# Fitting a minibinder to the helical face of a Flavobacteriaceae protein

The surface covered by the binder was a largely helical face of a PH domain-containing protein from Flavobacteriaceae, where aromatic and aliphatic side chains lay among polar and charged ones.

Target sequence: METINVEIHTHDNEVDIAHKINAMELQNWINHLNYIKSEVSNLIVFYNVKSSENRLEQERLTQRFEMIQVDNEVILAQLNKFKASRDAIDECDNMQCDMTFIQEHETCRRMYLFHIDKYRKLKDTFFAALRSKMEELAKYA

The starting minibinder, 92 residues long: SKLNLSPKQWQKLLKEELKEALKVKSDPKLVFNFSFFALEFFMYALKPQGMTEDEIFELTVEMLEEAFGDKFYNVFPTPQEFKDTYDKYIAN

Predicted starting complex, target first:
């Protein structure tokens, strides 16, 4: 399977298409990290609504979420800075200029994906803890 | 976990927890985040029991309508907008 044919309305060359796709991807990453920023705060509130018999586990999960918030803010700041710098793509007059932006985008992708993977693993741990808490509640219903 | 709760049992329990959390603070961002959290949690809990993603989505919307009422629709005017937002920003 070599390619999926994509028809672009603007008749852009391959480099311009790559920049447009990368712009959309970058915006999606920024939106997702903004969501995570709010989600983490609210998950901590939700988990702590009732007193916990597993206070140590609750404190450890909260600390892990706080570490994720710090990382999330650092990455979000870096992505927003890169997004702002992308205005200069219109001034590129050679392929090396274009490739610099494409390479930076790849660096951002690796950073973003590594962070999301850590967060997803933390959420899985949280889901397991929440499932156990709710199963315990079901015993008394 | 020792218990295999039915979809209806999960729905009832999570609905009650969401209502309790909302009493602490009523806020569109909280409704937004808890709606997607509920969907992801049900994916975690119910997919292994053989439910499809579409069935889980419908169950989740039903519960969110009961738990949040009009506040759900103030954030997501239609269930399709809820799904589209999830697919765009969360499911990636």
């Amino acid at each position: 399977m070599e390619t999926i044919n994509v028809e672009i309305h603007t008749h852009d060359n391959e480099v311009d298409i790559a920049h447009k796709i990368n712009a959309m991807e970058l915006q999606n990453w920024i939106n997702h990290l903004n969501y995570i920023k709010s989600e983490v705060s609210n998950l901590i509130v939700f988990y702590n609504v009732k007193s916990s018999e597993n206070r140590l586990e609750q404190e450890r999960l909260t600390q892990r979420f706080e570490m994720i918030q710090v990382d999330n803010e650092v990455i979000l700041a870096q992505l927003n800075k890169f997004k702002a710098s992308r205005d200069a793509i219109d001034e590129c007059d050679n392929m090396q200029c274009d490739m610099t932006f494409i390479q930076e985008h790849e660096t951002c992708r690796r950073m973003y994906l590594f962070h999301i993977d850590k967060y997803r693993k933390l959420k899985d741990t949280f889901f397991a803890a929440l499932r156990s808490k709710m199963e315990e509640l079901a015993k008394y219903a | 976990s020792k218990l295999n709760l039915s979809p209806k049992q999960w729905q009832k329990l999570l609905k009650e927890e969401l209502k309790e959390a909302l009493k602490v603070k009523s806020d569109p961002k909280l409704v937004f985040n808890f709606s997607f959290f509920a969907l992801e949690f049900f994916m975690y809990a119910l997919k292994p029991q053989g439910m499809t993603e579409d069935e889980i989505f419908e169950l989740t919307v039903e519960m969110l309508e009961e738990a949040f009422g009009d506040k759900f629709y103030n954030v997501f005017p239609t269930p399709q907008e809820f799904k589209d937002t999830y697919d765009k920003y969360i499911a990636n």

Every structure here, and every gain, loss or lack of change in binding, was a computed estimate rather than a measurement.

The binder met the target mainly through its first two helices, with further contacts from its N-terminal loop and helix 5. Each variant was made from the running best, initially the starting design, and compared with it.

## Target Tyr35 and its neighbors

Replacing Phe36 with Leu, in binder helix 2, was predicted to strengthen binding. The phenylalanine had only grazed target Tyr35, whereas leucine settled against it, suggesting that the smaller side chain fitted better beside that ring. Binder Tyr89 also gained contact with the same tyrosine, and binder Asn33 formed a hydrogen bond to target Ser38. Leu36 was carried forward.

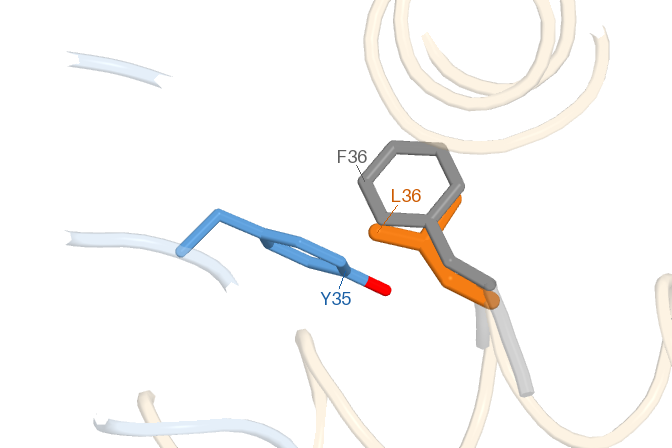
Phe36 to Leu beside target Tyr35, with the old side chain gray, the new one orange and target residues blue. Dashes in these pictures mark polar contacts in a single prediction; a bond that most other predictions lack is treated as absent in the text.

Leu18 to Phe in helix 1, together with Tyr89 to Thr in helix 5, left predicted binding about the same. Phenylalanine preserved the contact with target Phe46. Threonine still met target Tyr35 but gave up target Asn31 and His32, including a backbone hydrogen bond. Those contacts seemed dispensable, unless the replacements offset each other. Neither was kept.

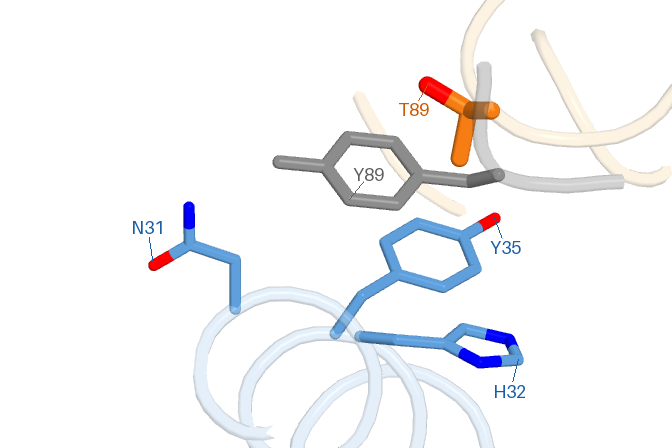
Tyr89 to Thr near target Asn31, His32 and Tyr35.

## Around target Phe46 and Met134

Leu14 to Trp, in helix 1, was computed to be neutral. The larger side chain retained target Phe46 and Met134 and reached target Leu130, while binder Leu30 lost touch with target Asn42. Extra hydrophobic contact brought no evident net benefit, and leucine stayed.

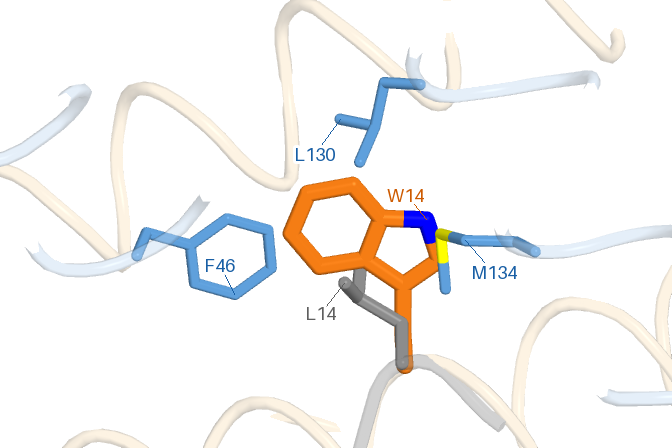
Leu14 to Trp among target Phe46, Leu130 and Met134.

For Trp10 to Lys with Glu17 to Met, both in helix 1, the predicted effect was negative. Tryptophan had lain across target Arg131, Met134 and Glu135, but lysine found no lasting partner. Methionine kept target Met134 while losing target Phe46 and the salt bridge to target Lys50. Either replacement could have been responsible, and both were dropped.

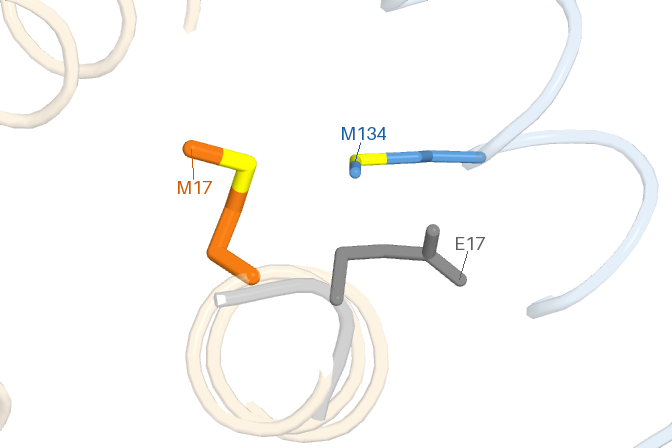
Glu17 to Met beside target Met134, with the old binder laid onto the new pose.

Ala21 to Leu, farther along helix 1, made little difference to predicted binding. Despite its size, leucine merely brushed target Phe46, against which alanine had rested, and binder Leu18 lost contact with that ring. Alanine remained.

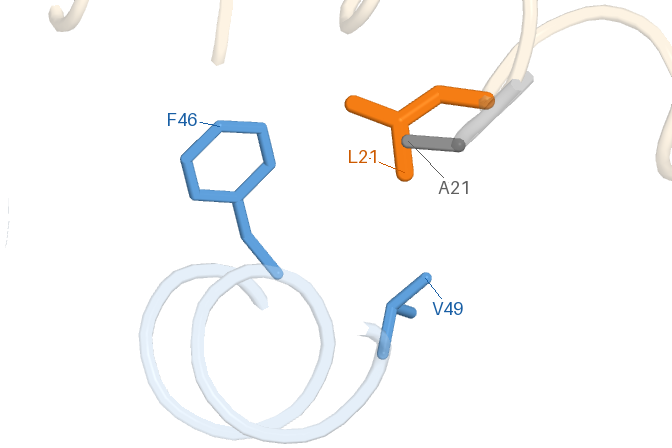
Ala21 to Leu near target Phe46 and Val49.

Phe34 to Ile, in helix 2, was predicted to strengthen binding greatly. Isoleucine kept target Asn42 and Phe46 and added target Leu43. Binder Lys25 and Lys29 gained hydrogen bonds to target Asn42, and the former also met target Val45, although a few contacts elsewhere lapsed. The compact, branched side chain may have let this region seat more closely. This variant became the running best.

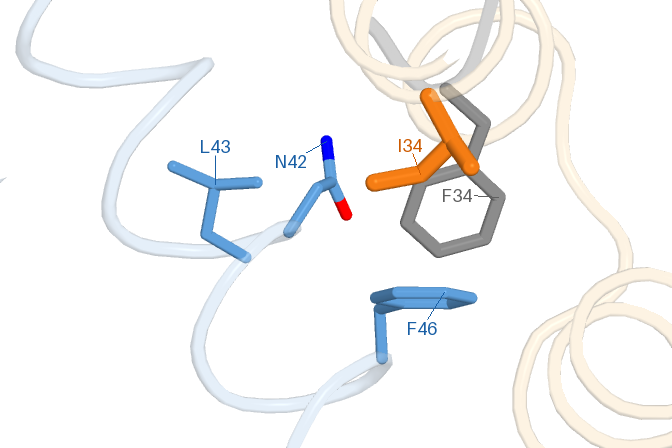
Phe34 to Ile with target Asn42, Leu43 and Phe46.

## Target Phe127 and the surrounding charges

Glu40 to Leu, in helix 2, was computed to be strongly unfavorable. Glutamate had formed a salt bridge with target Lys123 and leaned on target Phe127. Leucine lost the bridge and scarcely reached the ring. The charge pair apparently outweighed any repulsion from nearby target Glu39, and glutamate stayed.

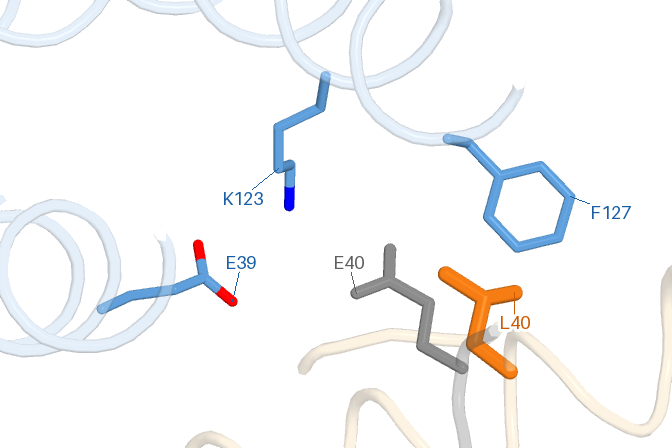
Glu40 to Leu among target Glu39, Lys123 and Phe127.

The predicted effect of Leu3 to Lys, in the N-terminal loop, was negligible. Leucine had only skimmed target Arg131 and Glu135, and lysine skimmed just the arginine, so there was probably little to lose. Binder Asn4 gained a hydrogen bond to that arginine, but the replacement was not kept.

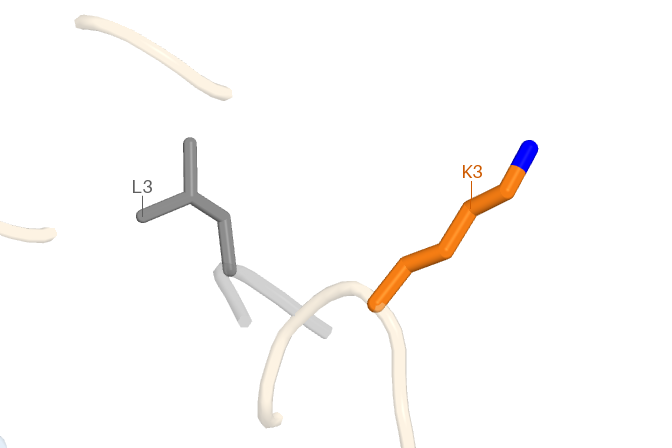
Leu3 to Lys, with the old binder laid onto the new pose and no target residue near enough to draw.

Glu40 to Met was predicted to weaken binding sharply and was discarded. Methionine maintained the packing against target Phe127 but could not pair with the charge of target Lys123. This pointed to the salt bridge as the more important of glutamate's contributions.

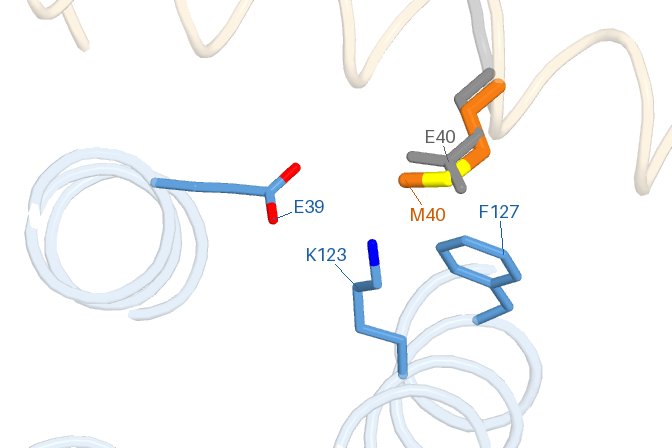
Glu40 to Met with target Glu39, Lys123 and Phe127.

## The hydrophobic center and its rim

Combining Lys2 to Arg, in the N-terminal loop, with Ala21 to Trp had a strongly negative predicted effect. The new arginine sat close to the like charge of target Arg131. Tryptophan met target Phe46, while binder Leu14 and Glu17 lost that ring. Repulsion and crowding were both plausible causes, and the pair was set aside.

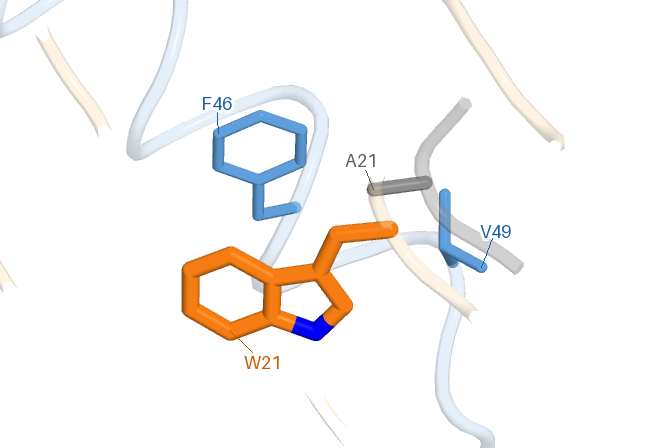
Ala21 to Trp near target Phe46 and Val49.

Leu18 to Arg was computed to be highly unfavorable. Leucine had rested on target Phe46, but with arginine the binder could not be placed reliably, leaving no new contacts to interpret. Since phenylalanine had been tolerated in a paired variant, the position probably needed a nonpolar side chain. Leucine was retained.

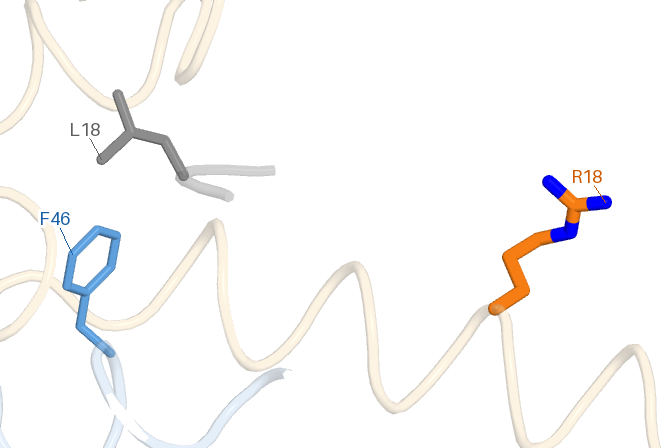
Leu18 to Arg beside target Phe46, with the variant laid onto the earlier design's pose.

Glu40 to Met, now with Ile90 to Leu in helix 5, was predicted to weaken binding greatly. Methionine touched target Glu39 and Phe127 without replacing the salt bridge. Leucine hardly reached target Tyr35, which isoleucine had contacted, and binder Leu36 lost that ring. Methionine alone had already been very costly, so leucine's share was unclear. Neither was adopted.

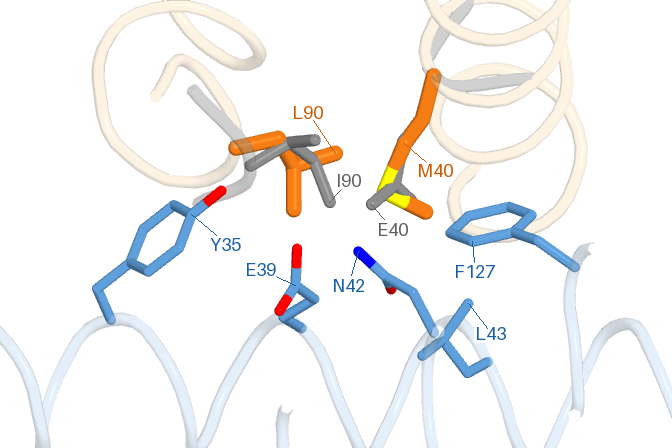
Glu40 to Met and Ile90 to Leu with target Tyr35, Glu39, Asn42, Leu43 and Phe127, the old binder laid onto the new pose.

For Phe37 to His, in helix 2, the predicted effect was severely negative. Phenylalanine had nestled among target Leu43, Phe46, Phe126, Phe127 and Leu130. The variant yielded no trustworthy arrangement of the complex and was dropped. Histidine's ring nitrogens favor water or hydrogen-bond partners, which likely made it a poor match for so oily a site.

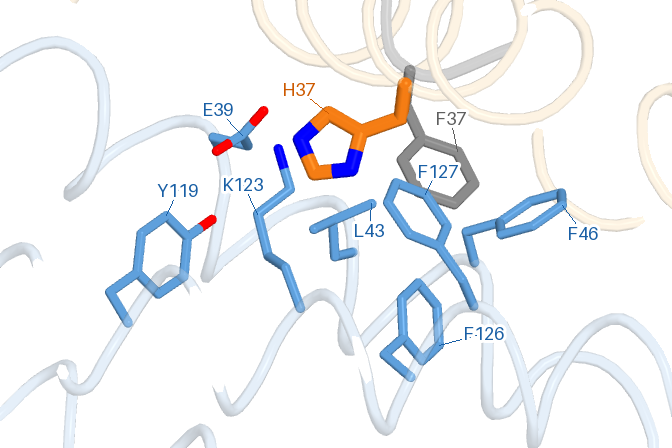
Phe37 to His with target Glu39, Leu43, Phe46, Tyr119, Lys123, Phe126 and Phe127, the variant laid onto the earlier design's pose.

Tyr89 to Leu and Ile90 to Trp, neighbors in helix 5, were together computed to be unfavorable. Leucine still met target Tyr35, but tryptophan lost isoleucine's contact with it and found no stable substitute. That hinted at a poor fit for the bulky ring, though its effect was not isolated. The running best stood.

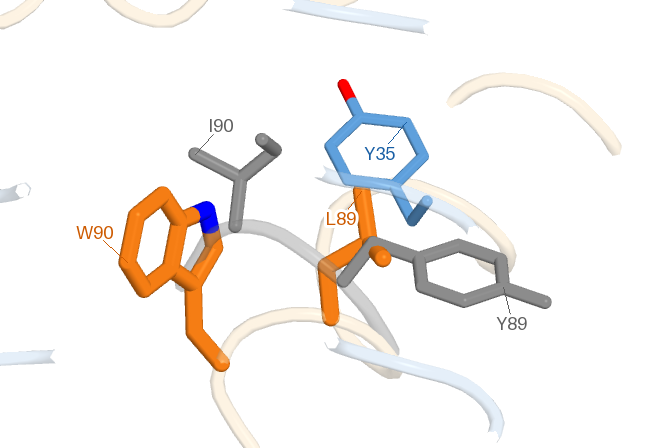
Tyr89 to Leu and Ile90 to Trp near target Tyr35, with the old binder laid onto the new pose.

Ser1 to Met at the N-terminus, with Lys25 to Ala in the loop after helix 1, was predicted to weaken binding. Binder position 1 had no steady partner in either form. Alanine lost lysine's hydrogen bond to target Asn42 and its contact with target Val45, making it the likelier cause, though helix 1 contacts also shifted. Both replacements were left behind.

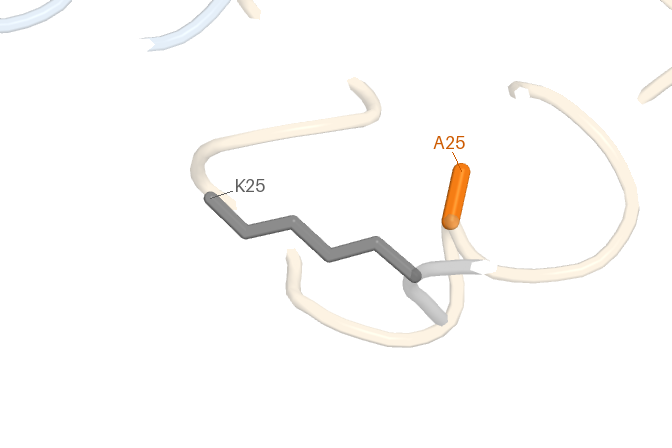
Lys25 to Ala, with the old binder laid onto the new pose and no target residue near enough to draw.

Leu30 to Phe with Phe37 to Met, both in helix 2, was computed to be favorable. The new phenylalanine kept target Asn42 and Val45 and extended to target Phe46. Methionine, flexible and nonpolar, held target Leu43, Phe46, Phe126 and Phe127 but released target Leu130. Binder Glu17 also gained a salt bridge to target Lys133. The credit could not be divided, and both replacements entered the running best.

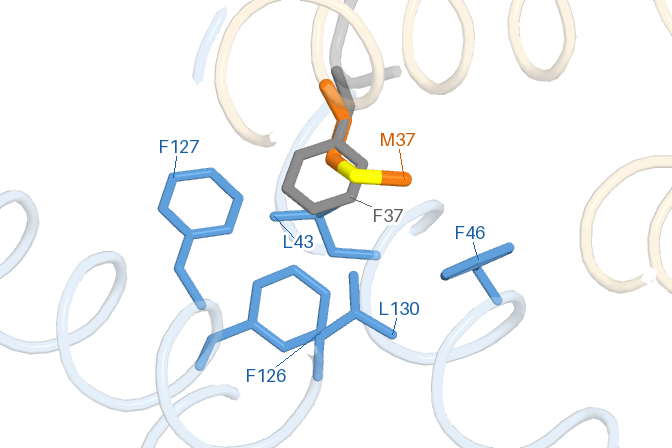
Phe37 to Met among target Leu43, Phe46, Phe126, Phe127 and Leu130.

## The target helix from Lys123 to Met134

Glu40 to Trp with Phe41 to Met, adjacent in helix 2, had a strongly negative predicted effect. Tryptophan lay against target Lys123 and Phe127 but offered no opposing charge. Methionine retained target Phe127, Leu130 and Arg131 while losing target Met134. The missing salt bridge was again a likely cause, although both replacements may have contributed. Neither was kept.

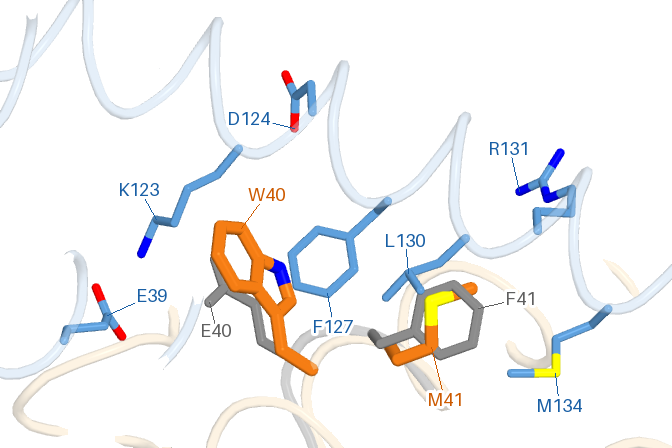
Glu40 to Trp and Phe41 to Met with target Glu39, Lys123, Asp124, Phe127, Leu130, Arg131 and Met134.

Glu40 to Phe was predicted to weaken binding. Its ring met target Phe127, but the bridge to target Lys123 vanished, as did the one between binder Glu17 and target Lys133. Aromatic packing apparently could not make up for charge pairing, so glutamate remained.

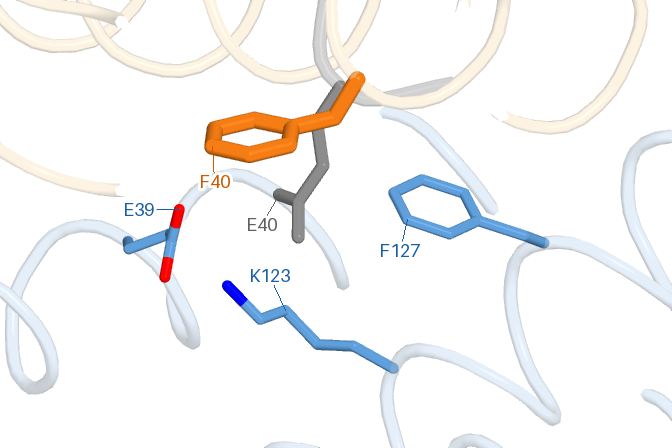
Glu40 to Phe near target Glu39, Lys123 and Phe127.

Tyr44 to His, in helix 2, was computed to be roughly neutral and was not adopted. Histidine kept target Phe127 but lost tyrosine's contacts with target Ala128 and Arg131, suggesting that these added little.

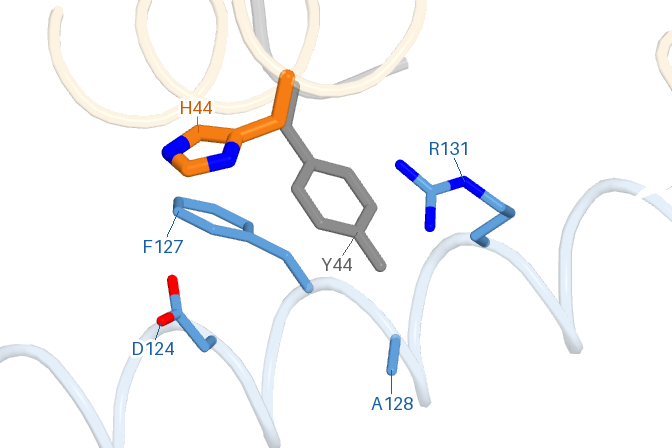
Tyr44 to His with target Asp124, Phe127, Ala128 and Arg131.

## The interface as a whole

The best design overall carried Leu30 to Phe, Phe34 to Ile, Phe36 to Leu and Phe37 to Met, and was predicted to bind far more strongly than the start.

Its sequence: SKLNLSPKQWQKLLKEELKEALKVKSDPKFVFNISLMALEFFMYALKPQGMTEDEIFELTVEMLEEAFGDKFYNVFPTPQEFKDTYDKYIAN

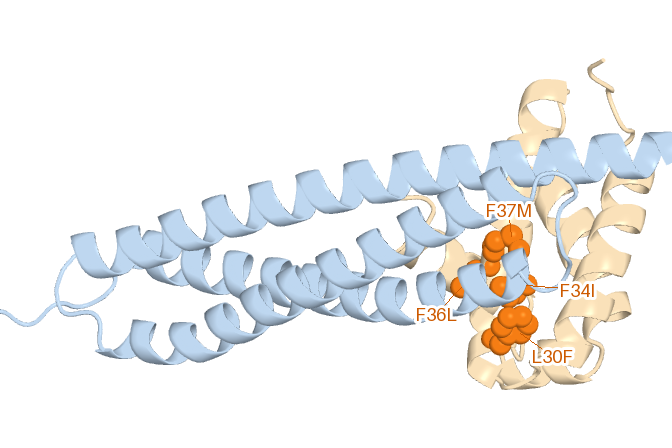
The whole final complex, with the target pale blue, the binder pale orange and side chains that differ from the start as orange spheres.

The predictions favored a closely fitted nonpolar surface over target Leu43, Phe46 and Phe127. On the binder, this meant compact Ile34, Phe30 combined with Met37, and a hydrophobic side chain at position 18, with Leu36 nearby against target Tyr35. Shape seemed to matter more than bulk, since smaller aliphatic residues outperformed phenylalanine at binder positions 34 and 36.

Around that center, the predictions favored specific polar partners, above all binder Glu40 opposite target Lys123. Paired variants gave less direct support for keeping binder Lys25 by target Asn42, binder Glu17 by target Lys50, and binder Trp10 and Phe41 against target Arg131 and Met134. Binder positions 3, 14 and 44 tolerated the replacements tried. What the predictions most clearly advised against was putting charged or polar side chains at binder positions 18 and 37, or trading the salt bridge of binder Glu40 for hydrophobic contact.